Q: The target is a Septum formation family protein from an unclassified Demequina, possibly one domain of it.

Target sequence: MGSVRAGAAVAGVMTSMLALAACSSPAAQDVVPRQLSVGECIDFGSYVTSANGAVGGDGTSSLPQVDCGEAHDGEVYAVSTATDDAFDSDALIAEVDTLCYDSFEEYVGTPFADSSLYYSIVYPTGSTWNQGDRMLACVLVAKQQTTGSLKGSGL

Starting minibinder: NEKAKNLLIQILLLKSQLERAEKRMKKLKAAIKAKAKKKAKKKDDDDDDDDDDIEELEYKFYIFKSRYYRIMKKYERAKKEFAAQ

Modelled complex:
Amino acid sequence: MGSVRAGAAVAGVMTSMLALAACSSPAAQDVVPRQLSVGECIDFGSYVTSANGAVGGDGTSSLPQVDCGEAHDGEVYAVSTATDDAFDSDALIAEVDTLCYDSFEEYVGTPFADSSLYYSIVYPTGSTWNQGDRMLACVLVAKQQTTGSLKGSGL
Amino acid sequence: NEKAKNLLIQILLLKSQLERAEKRMKKLKAAIKAKAKKKAKKKDDDDDDDDDDIEELEYKFYIFKSRYYRIMKKYERAKKEFAAQ
Repeated sequence: MGSVRAGAAVAGVMTSMLALAACSSPAAQDVVPRQLSVGECIDFGSYVTSANGAVGGDGTSSLPQVDCGEAHDGEVYAVSTATDDAFDSDALIAEVDTLCYDSFEEYVGTPFADSSLYYSIVYPTGSTWNQGDRMLACVLVAKQQTTGSLKGSGL
Repeated sequence: NEKAKNLLIQILLLKSQLERAEKRMKKLKAAIKAKAKKKAKKKDDDDDDDDDDIEELEYKFYIFKSRYYRIMKKYERAKKEFAAQ
């Protein structure tokens, strides 16, 4: 896999996307996500593909909903409204991380560390925050496509 | 390889989670150090609030440290599974 180091040479990955775009980036701004609901089934893998093939989707802006009877690899298991008065990405991340970790066992039936499932956190970016986004959410991520709900699955 | 792609996604999610936990533990450690230094400067201060504050932060740090190691074990398992692809 040395070849992926060229992808890692996507030094752009390391681009602390930070700050740089702050003054002039409306051209590629984030889209405010739709309101998520607990139990909603998600095509999480499609999200990764549609983000220009990038992997590592913390802070996702759009998550395609699918019928839970169809194959899927994601499921929303917690939703909350940010309690912060101003945008502070570190504070938002800490808040949603707490929500997601603490809510996992109750929803799935197994502690996170022992589970075969994973999760991704959803929180506002500066751009979506300025557009009114206050949603914090937690998405279960399965190793393989599944059908039905993962609630109480014990996986 | 779709299986390998899914494992990579999960490894990246766990790696991100570990980095966030490390940052939080670092902040807690700094806060504990700062409060301990402040208490040492108050020579005959009998204010027990400082002791309770430090104990609370130390308990938080212990919880996050325990959580961190559990996530680390899950991360190492995921990397092993990926390497077997």

All structures and effects on binding here are computed, not measured.

What does K74→E do to the binder?

A: The modelled interface deteriorates sharply, and no reliable pose emerges. The lysine hydrogen-bonds to the target backbone at F112, S115 and L117 and rests against F112, A113 and Y118. Glutamate cannot donate those bonds, and its negative charge probably suits this cluster of backbone oxygens poorly.

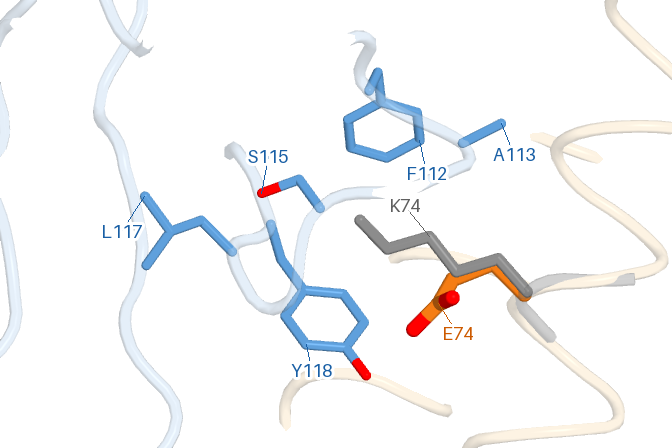
K74→E overlaid on the earlier pose near target F112, S115 and L117, with the old side chain gray, the new one orange and target residues blue. The close-ups each come from a single predicted structure, whose polar contacts are dashed; the text goes by what most predictions agree on, which may be fewer bonds.

Q: What about R24→M/F64→Y/R70→A/A78→D?

A: This variant is predicted to bind better and becomes the running best. Binder D78 hydrogen-bonds to target Y118, which alanine only grazed. M24 gives up a salt bridge to target D97, and M24, Y64 and A70 make only light contact.

The pose shifts: binder R67 trades its salt bridge with target D102 for a hydrogen bond to T98, while binder K73 pairs with target D114 and R77 bonds to the target's S115 backbone. No single change can be credited.

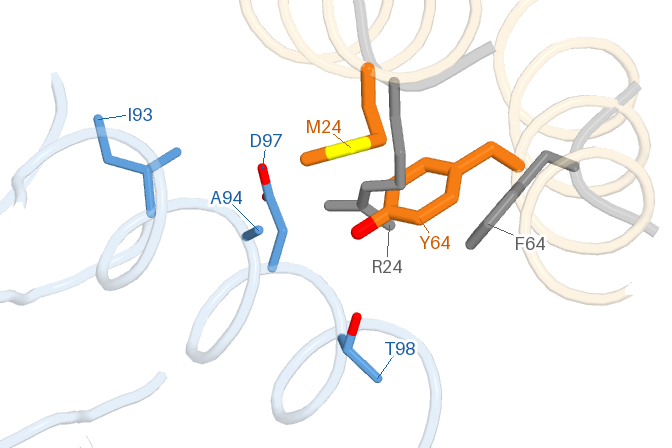
R24→M and F64→Y with target A94, D97 and T98.

Q: How does K60→Y fare on that background?

A: The predicted effect is strongly negative, leaving the binder with no dependable placement. Its K60 has no lasting contact with the target, so the contacts do not explain this.

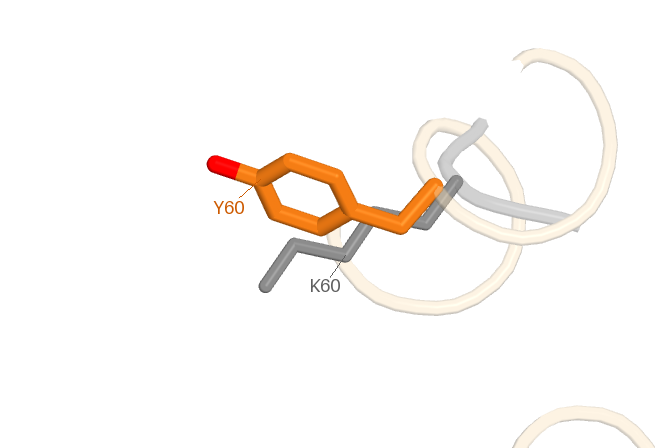
K60→Y overlaid on the earlier pose, with no target residue near enough to draw.

Q: And L14→Q/A70→D/K74→N?

A: It is far inferior by the score, with no trustworthy pose. In the running best, binder L14 and K74 both lie against target F112 and Y118. Glutamine makes that aromatic contact polar, asparagine may be too short for the lysine's backbone bonds, and aspartate brings charge near target Y101 and A113. Any of these could contribute.

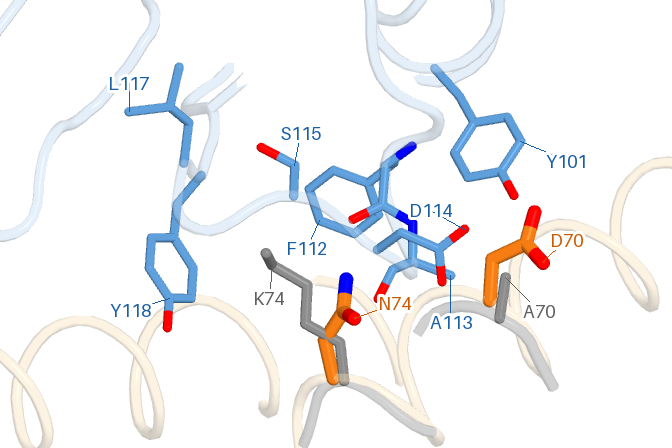
K74→N and A70→D overlaid on the earlier pose near target Y101, F112, A113 and Y118.

Q: What happens with L14→Q/R67→L/A70→D/K73→M?

A: The combination is predicted to be highly deleterious, and the complex is left uncertain. Leucine cannot make binder R67's hydrogen bond to target T98, nor methionine K73's salt bridge to target D114. Binder K74 is intact here, which casts suspicion on L14→Q and A70→D, shared with the previous variant, without isolating either.

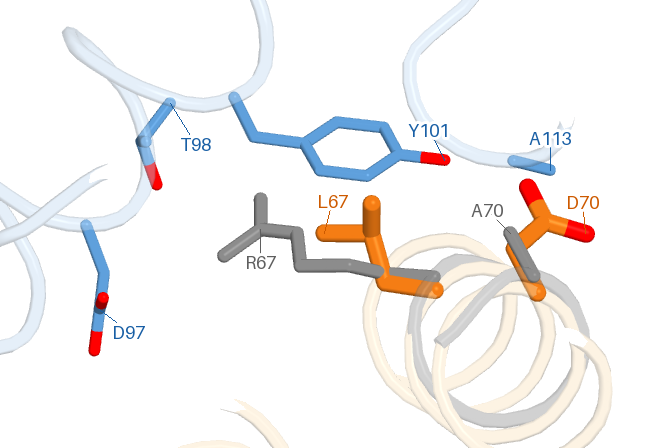
R67→L and A70→D overlaid on the earlier pose near target T98, Y101 and A113.

Q: What does R20→W do alone?

A: The modelled interface deteriorates. Binder R20 forms a salt bridge with target D97 and lies along I93 and I121. Tryptophan touches target I93 and A94 but offers no charge. Although binder R67 picks up D97, binder Q10 and L13 lose packing against target K143 and V141. A long, positive side chain seems to fit better than a broad ring.

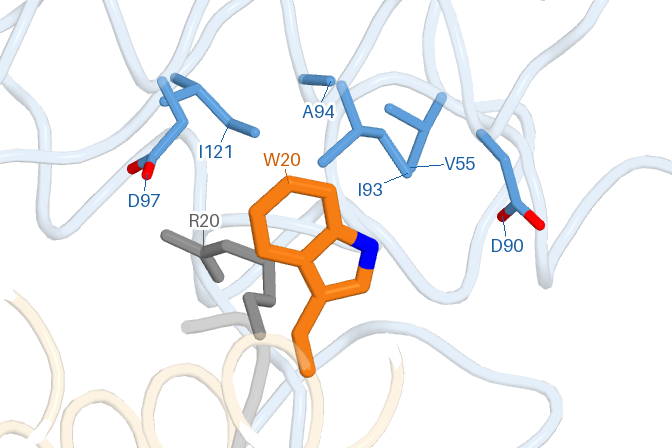
R20→W with target I93, A94, D97 and I121.

Q: And K23→E?

A: It is predicted to bind much worse, without settling into a credible pose. Binder K23 pairs with target D90, so the reversal probably turns attraction into repulsion beside an acidic helix.

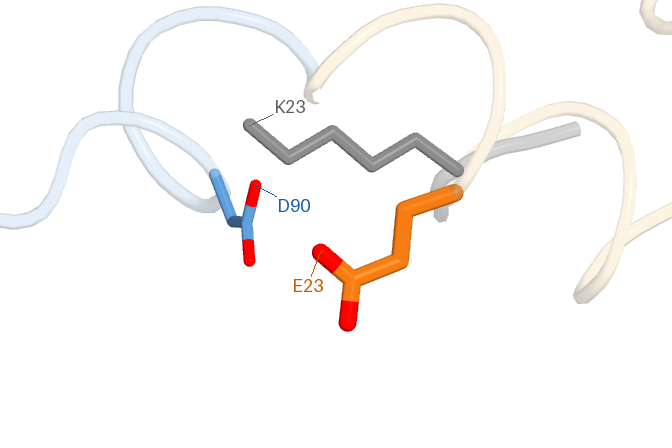
K23→E with target D90.

Q: What is the effect of E81→N?

A: It is predicted to be strongly deleterious. Binder E81 forms a salt bridge with target K143, whereas the shorter, neutral asparagine keeps no steady hold on the target. As this is the only change, the charge pair appears important.

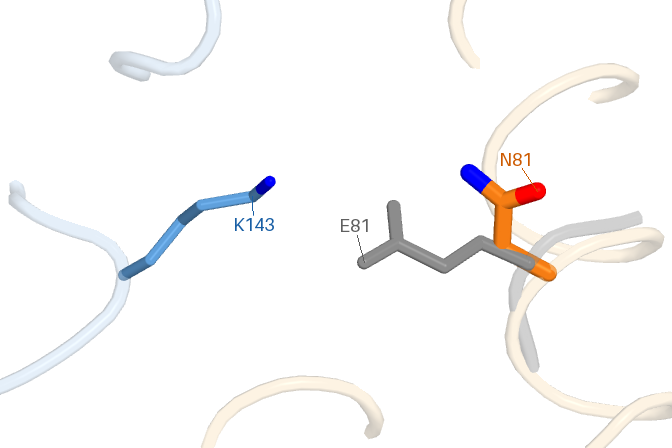
E81→N with target K143.

Q: How about Q10→Y?

A: This change is predicted to be neutral and is not kept. Like glutamine, the tyrosine rests on target Y118 and K143, and it adds packing on V141 and hydrogen bonds to the backbone of A142 and K143. The site apparently has room for a ring, but the extra contacts bring no clear gain.

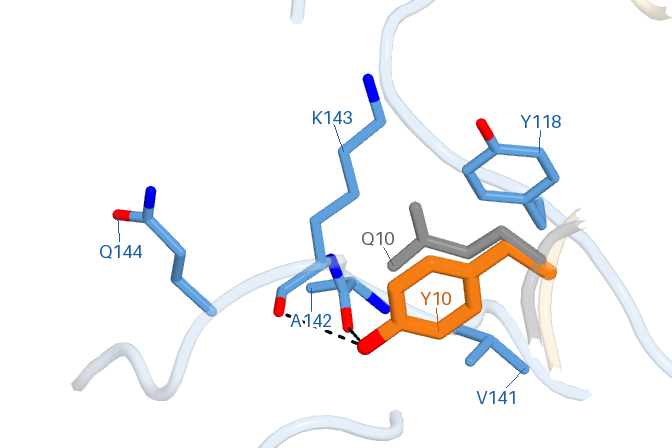
Q10→Y with target Y118, V141, A142 and K143.

Q: And L13→M?

A: The modelled interface improves, making this the running best. Binder L13 sits against target S120 and V141, while methionine keeps only V141 in this model, and binder R20 loses its packing on target D97. The contacts do not account for the gain, though a flexible hydrophobic chain may settle more easily on these target strands.

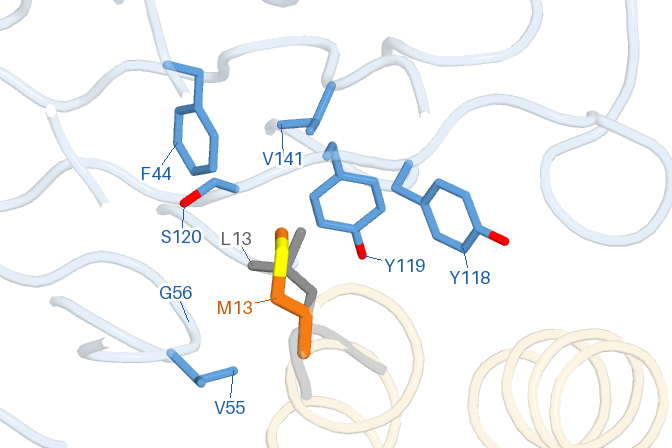
L13→M with target F44, S120 and V141.

Q: What comes of N6→D/L12→A/L14→A/R67→P?

A: The predicted effect is severely negative, and no convincing pose is found. Binder N6 hydrogen-bonds to the target's K143 backbone, which aspartate may not manage, and alanine cuts back L14's reach to target F112 and Y118. Proline removes the arginine that meets target T98 and Y101 and may distort the binder's second helix. Binder L12 has no regular contact to lose. These effects cannot be separated.

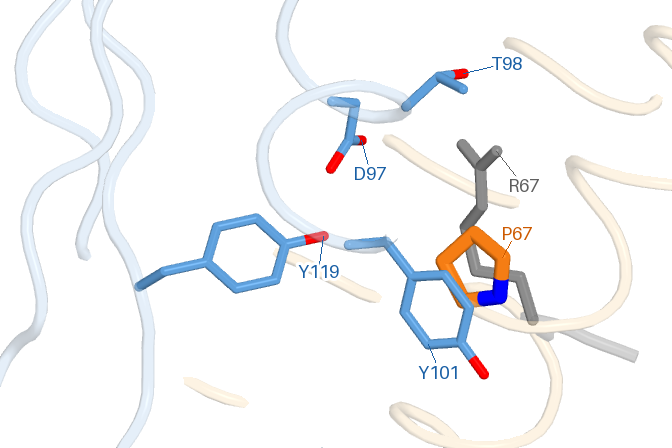
R67→P overlaid on the earlier pose near target T98 and Y101.

Q: What about M13→Q/L14→M/K23→D/K73→N?

A: This variant is predicted to bind far worse, and it adopts a different pose. Binder Q13 loses methionine's contact with target V141, and M14 lands on target A94, away from F112 and Y118. The salt bridges to target D90 and D114 disappear too. The result fits the earlier cost of an acid at binder position 23, though all four changes may matter.

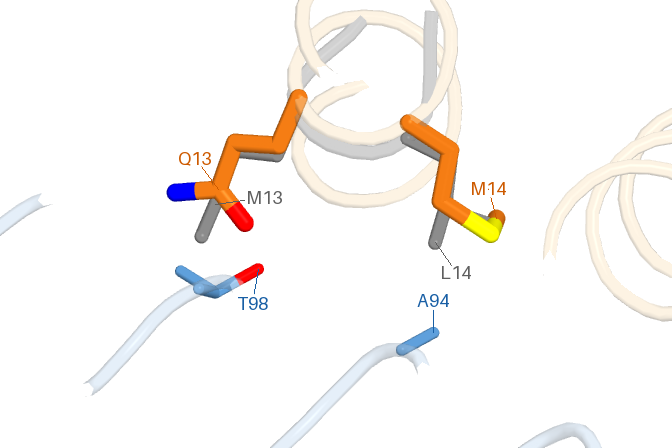
M13→Q and L14→M near target A94 and T98, with the old binder overlaid on the new pose.

Q: How does Q10→M/I63→R/K74→V compare?

A: It is superior by the score and takes over as the running best. Binder M10 spreads across target Y118, V141 and K143, and R63 makes a salt bridge to target D102 where isoleucine had no stable contact. Binder V74 gives up the lysine's three backbone hydrogen bonds but still nestles against target F112 and A113. Binder R77 gains a bond to target Y118, while coming close to the like-charged K143.

Lysine is therefore dispensable at 74 in this setting, perhaps because valine suits the nonpolar surface as glutamate and asparagine would not. Which change drives the gain is unresolved.

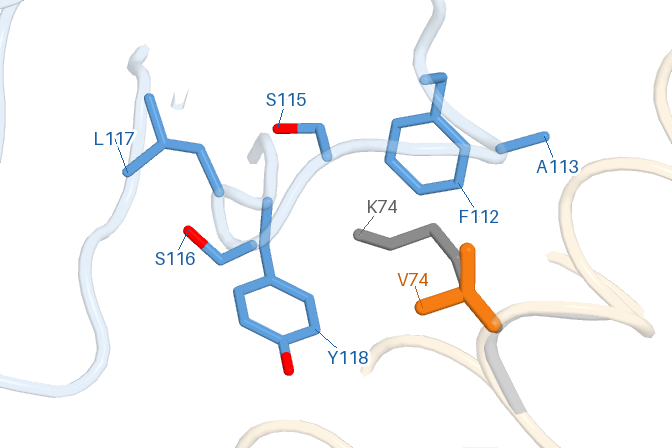
K74→V with target F112, A113, S115 and Y118.

Q: What does N6→L/Y64→F/A70→I do?

A: It is predicted to bind worse. Binder L6 cannot keep asparagine's bond to the target's K143 backbone, although F64 now rests on target A94. Binder I70 meets target A113 in place of Y101, while its neighbours I71 and K73 lose target F112 and D114. The larger side chain may be nudging the helix away, but it is not tested alone.

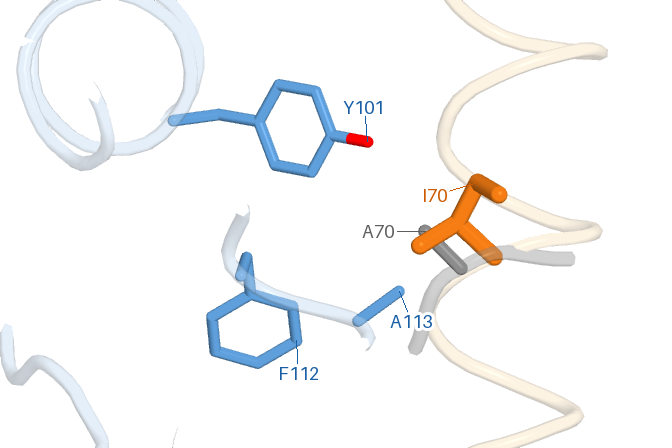
A70→I with target Y101, F112 and A113.

Q: And Q17→M/K60→Y/S66→L?

A: The modelled interface holds about level, so the running best stands. Binder M17 exchanges a hydrogen bond to the target's Y119 backbone for added packing on F112, plausibly an even trade. Binder L66 only brushes target Y101, as serine does, and Y60 stays clear of the target. K60→Y is tolerated here, so its earlier cost seems to depend on context.

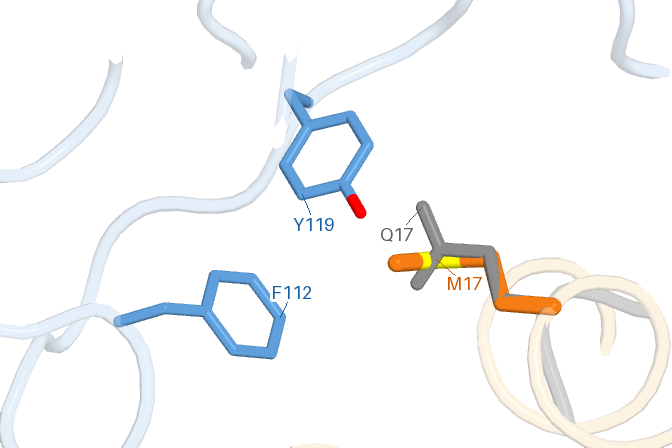
Q17→M with target F112 and Y119.

Q: What follows from L14→K/Q17→I/K23→F?

A: The modelled interface deteriorates greatly, and the pose shifts. Binder K14 leaves target F112 and Y118 for A113, and binder V74 loses F112 as well. Binder I17 touches target F112 and Y119 without the backbone bond, and F23 lies on target D90 with no salt bridge. Since a hydrophobic residue at 17 was tolerated in the previous variant, the changes at 14 and 23 are the likelier causes.

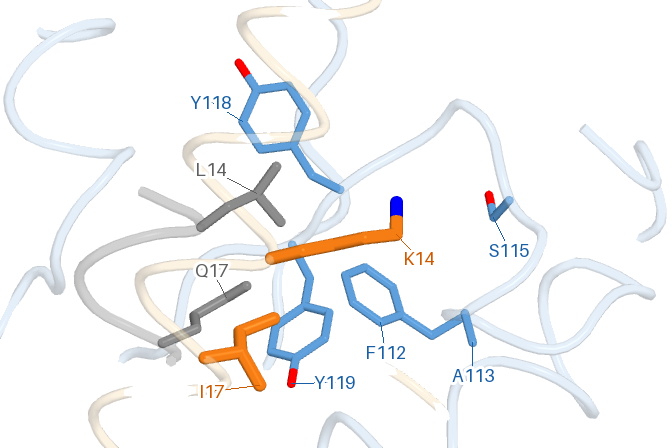
L14→K and Q17→I with target F112, A113, Y118 and Y119.

Q: How about R67→I/V74→K/D78→T?

A: It is inferior by the score, and the binder sits differently. The restored binder K74 regains its backbone bonds to target F112, S115 and L117. However, binder I67 lies by target K143, away from T98 and Y101, and T78 loses aspartate's hold on target Y118. The recovered bonds apparently do not offset these losses.

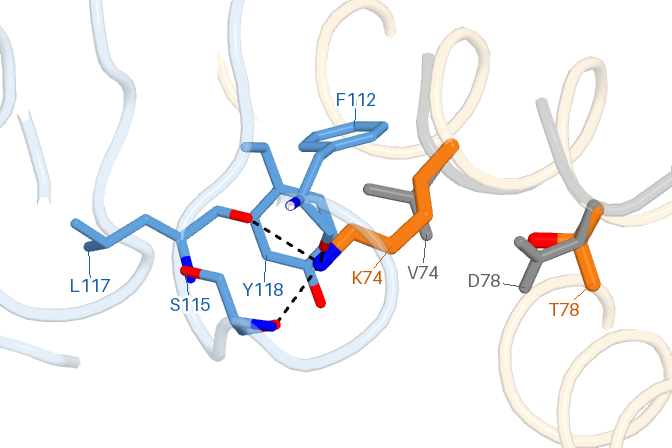
V74→K and D78→T near target F112, S115, L117 and Y118, with the old binder overlaid on the new pose.

Q: And R20→Q/R63→E/R77→F?

A: The predicted effect is heavily negative, with a displaced pose. Binder Q20 touches target I93 but loses the salt bridge to D97, and E63 no longer pairs with target D102. Binder F77 removes the like-charge approach to target K143, but also the hydrogen bonds to S115 and Y118. Losing three arginines against a largely acidic surface probably outweighs the new salt bridges from binder K27 and R67 to target D90 and D97.

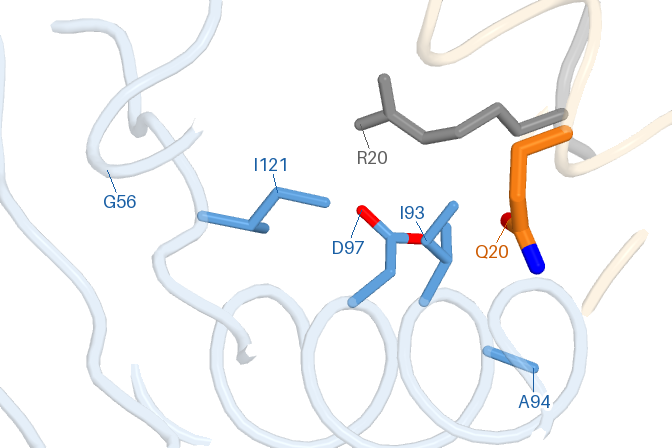
R20→Q with target I93, A94 and D97.

Q: Which design is best overall?

A: The one carrying Q10→M/L13→M/R24→M/I63→R/F64→Y/R70→A/K74→V/A78→D. It is predicted to bind far better than the starting design, and its interface is modelled with confidence.

Final sequence: NEKAKNLLIMILMLKSQLERAEKMMKKLKAAIKAKAKKKAKKKDDDDDDDDDDIEELEYKFYRYKSRYYAIMKVYERDKKEFAAQ

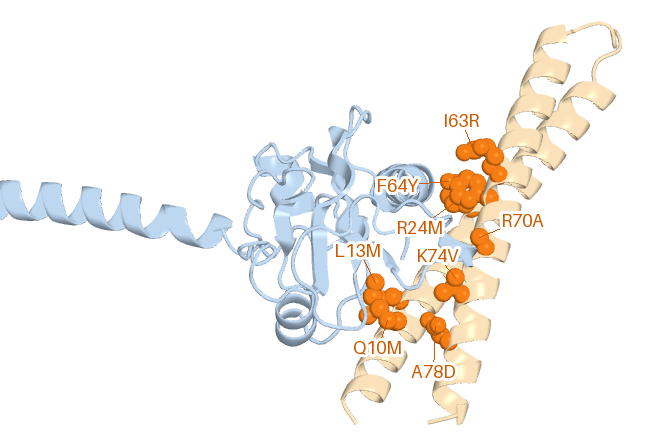
The final complex, with the target pale blue, the binder pale orange and side chains that differ from the start as orange spheres.

Q: What does this target want from a binder?

A: The predictions favor a hydrophobic centre ringed by matched charges. Binder M10, M13, L14, I71 and V74 cover the target surface around F112, Y118, S120 and V141. Methionine outperforms leucine at 13, and every variant replacing L14 fares much worse, though always alongside other changes. Binder positions 10 and 17 accept polar or hydrophobic side chains, and 74 works with valine or lysine, depending on context.

Around that centre, they favor positive binder residues at 20, 23, 63 and 73, facing target D97, D90, D102 and D114, and glutamate at 81, facing target K143. Single changes support 20, 23 and 81 most directly. Binder N6, R67, R77 and D78 add hydrogen bonds to the target, and small alanine appears to suit position 70.

The predictions argue against acids at binder positions 23 and 74, tryptophan at 20 and asparagine at 81. Less directly, they disfavor polar residues at 14, acidic or bulky ones at 70, and giving up the arginine at 67.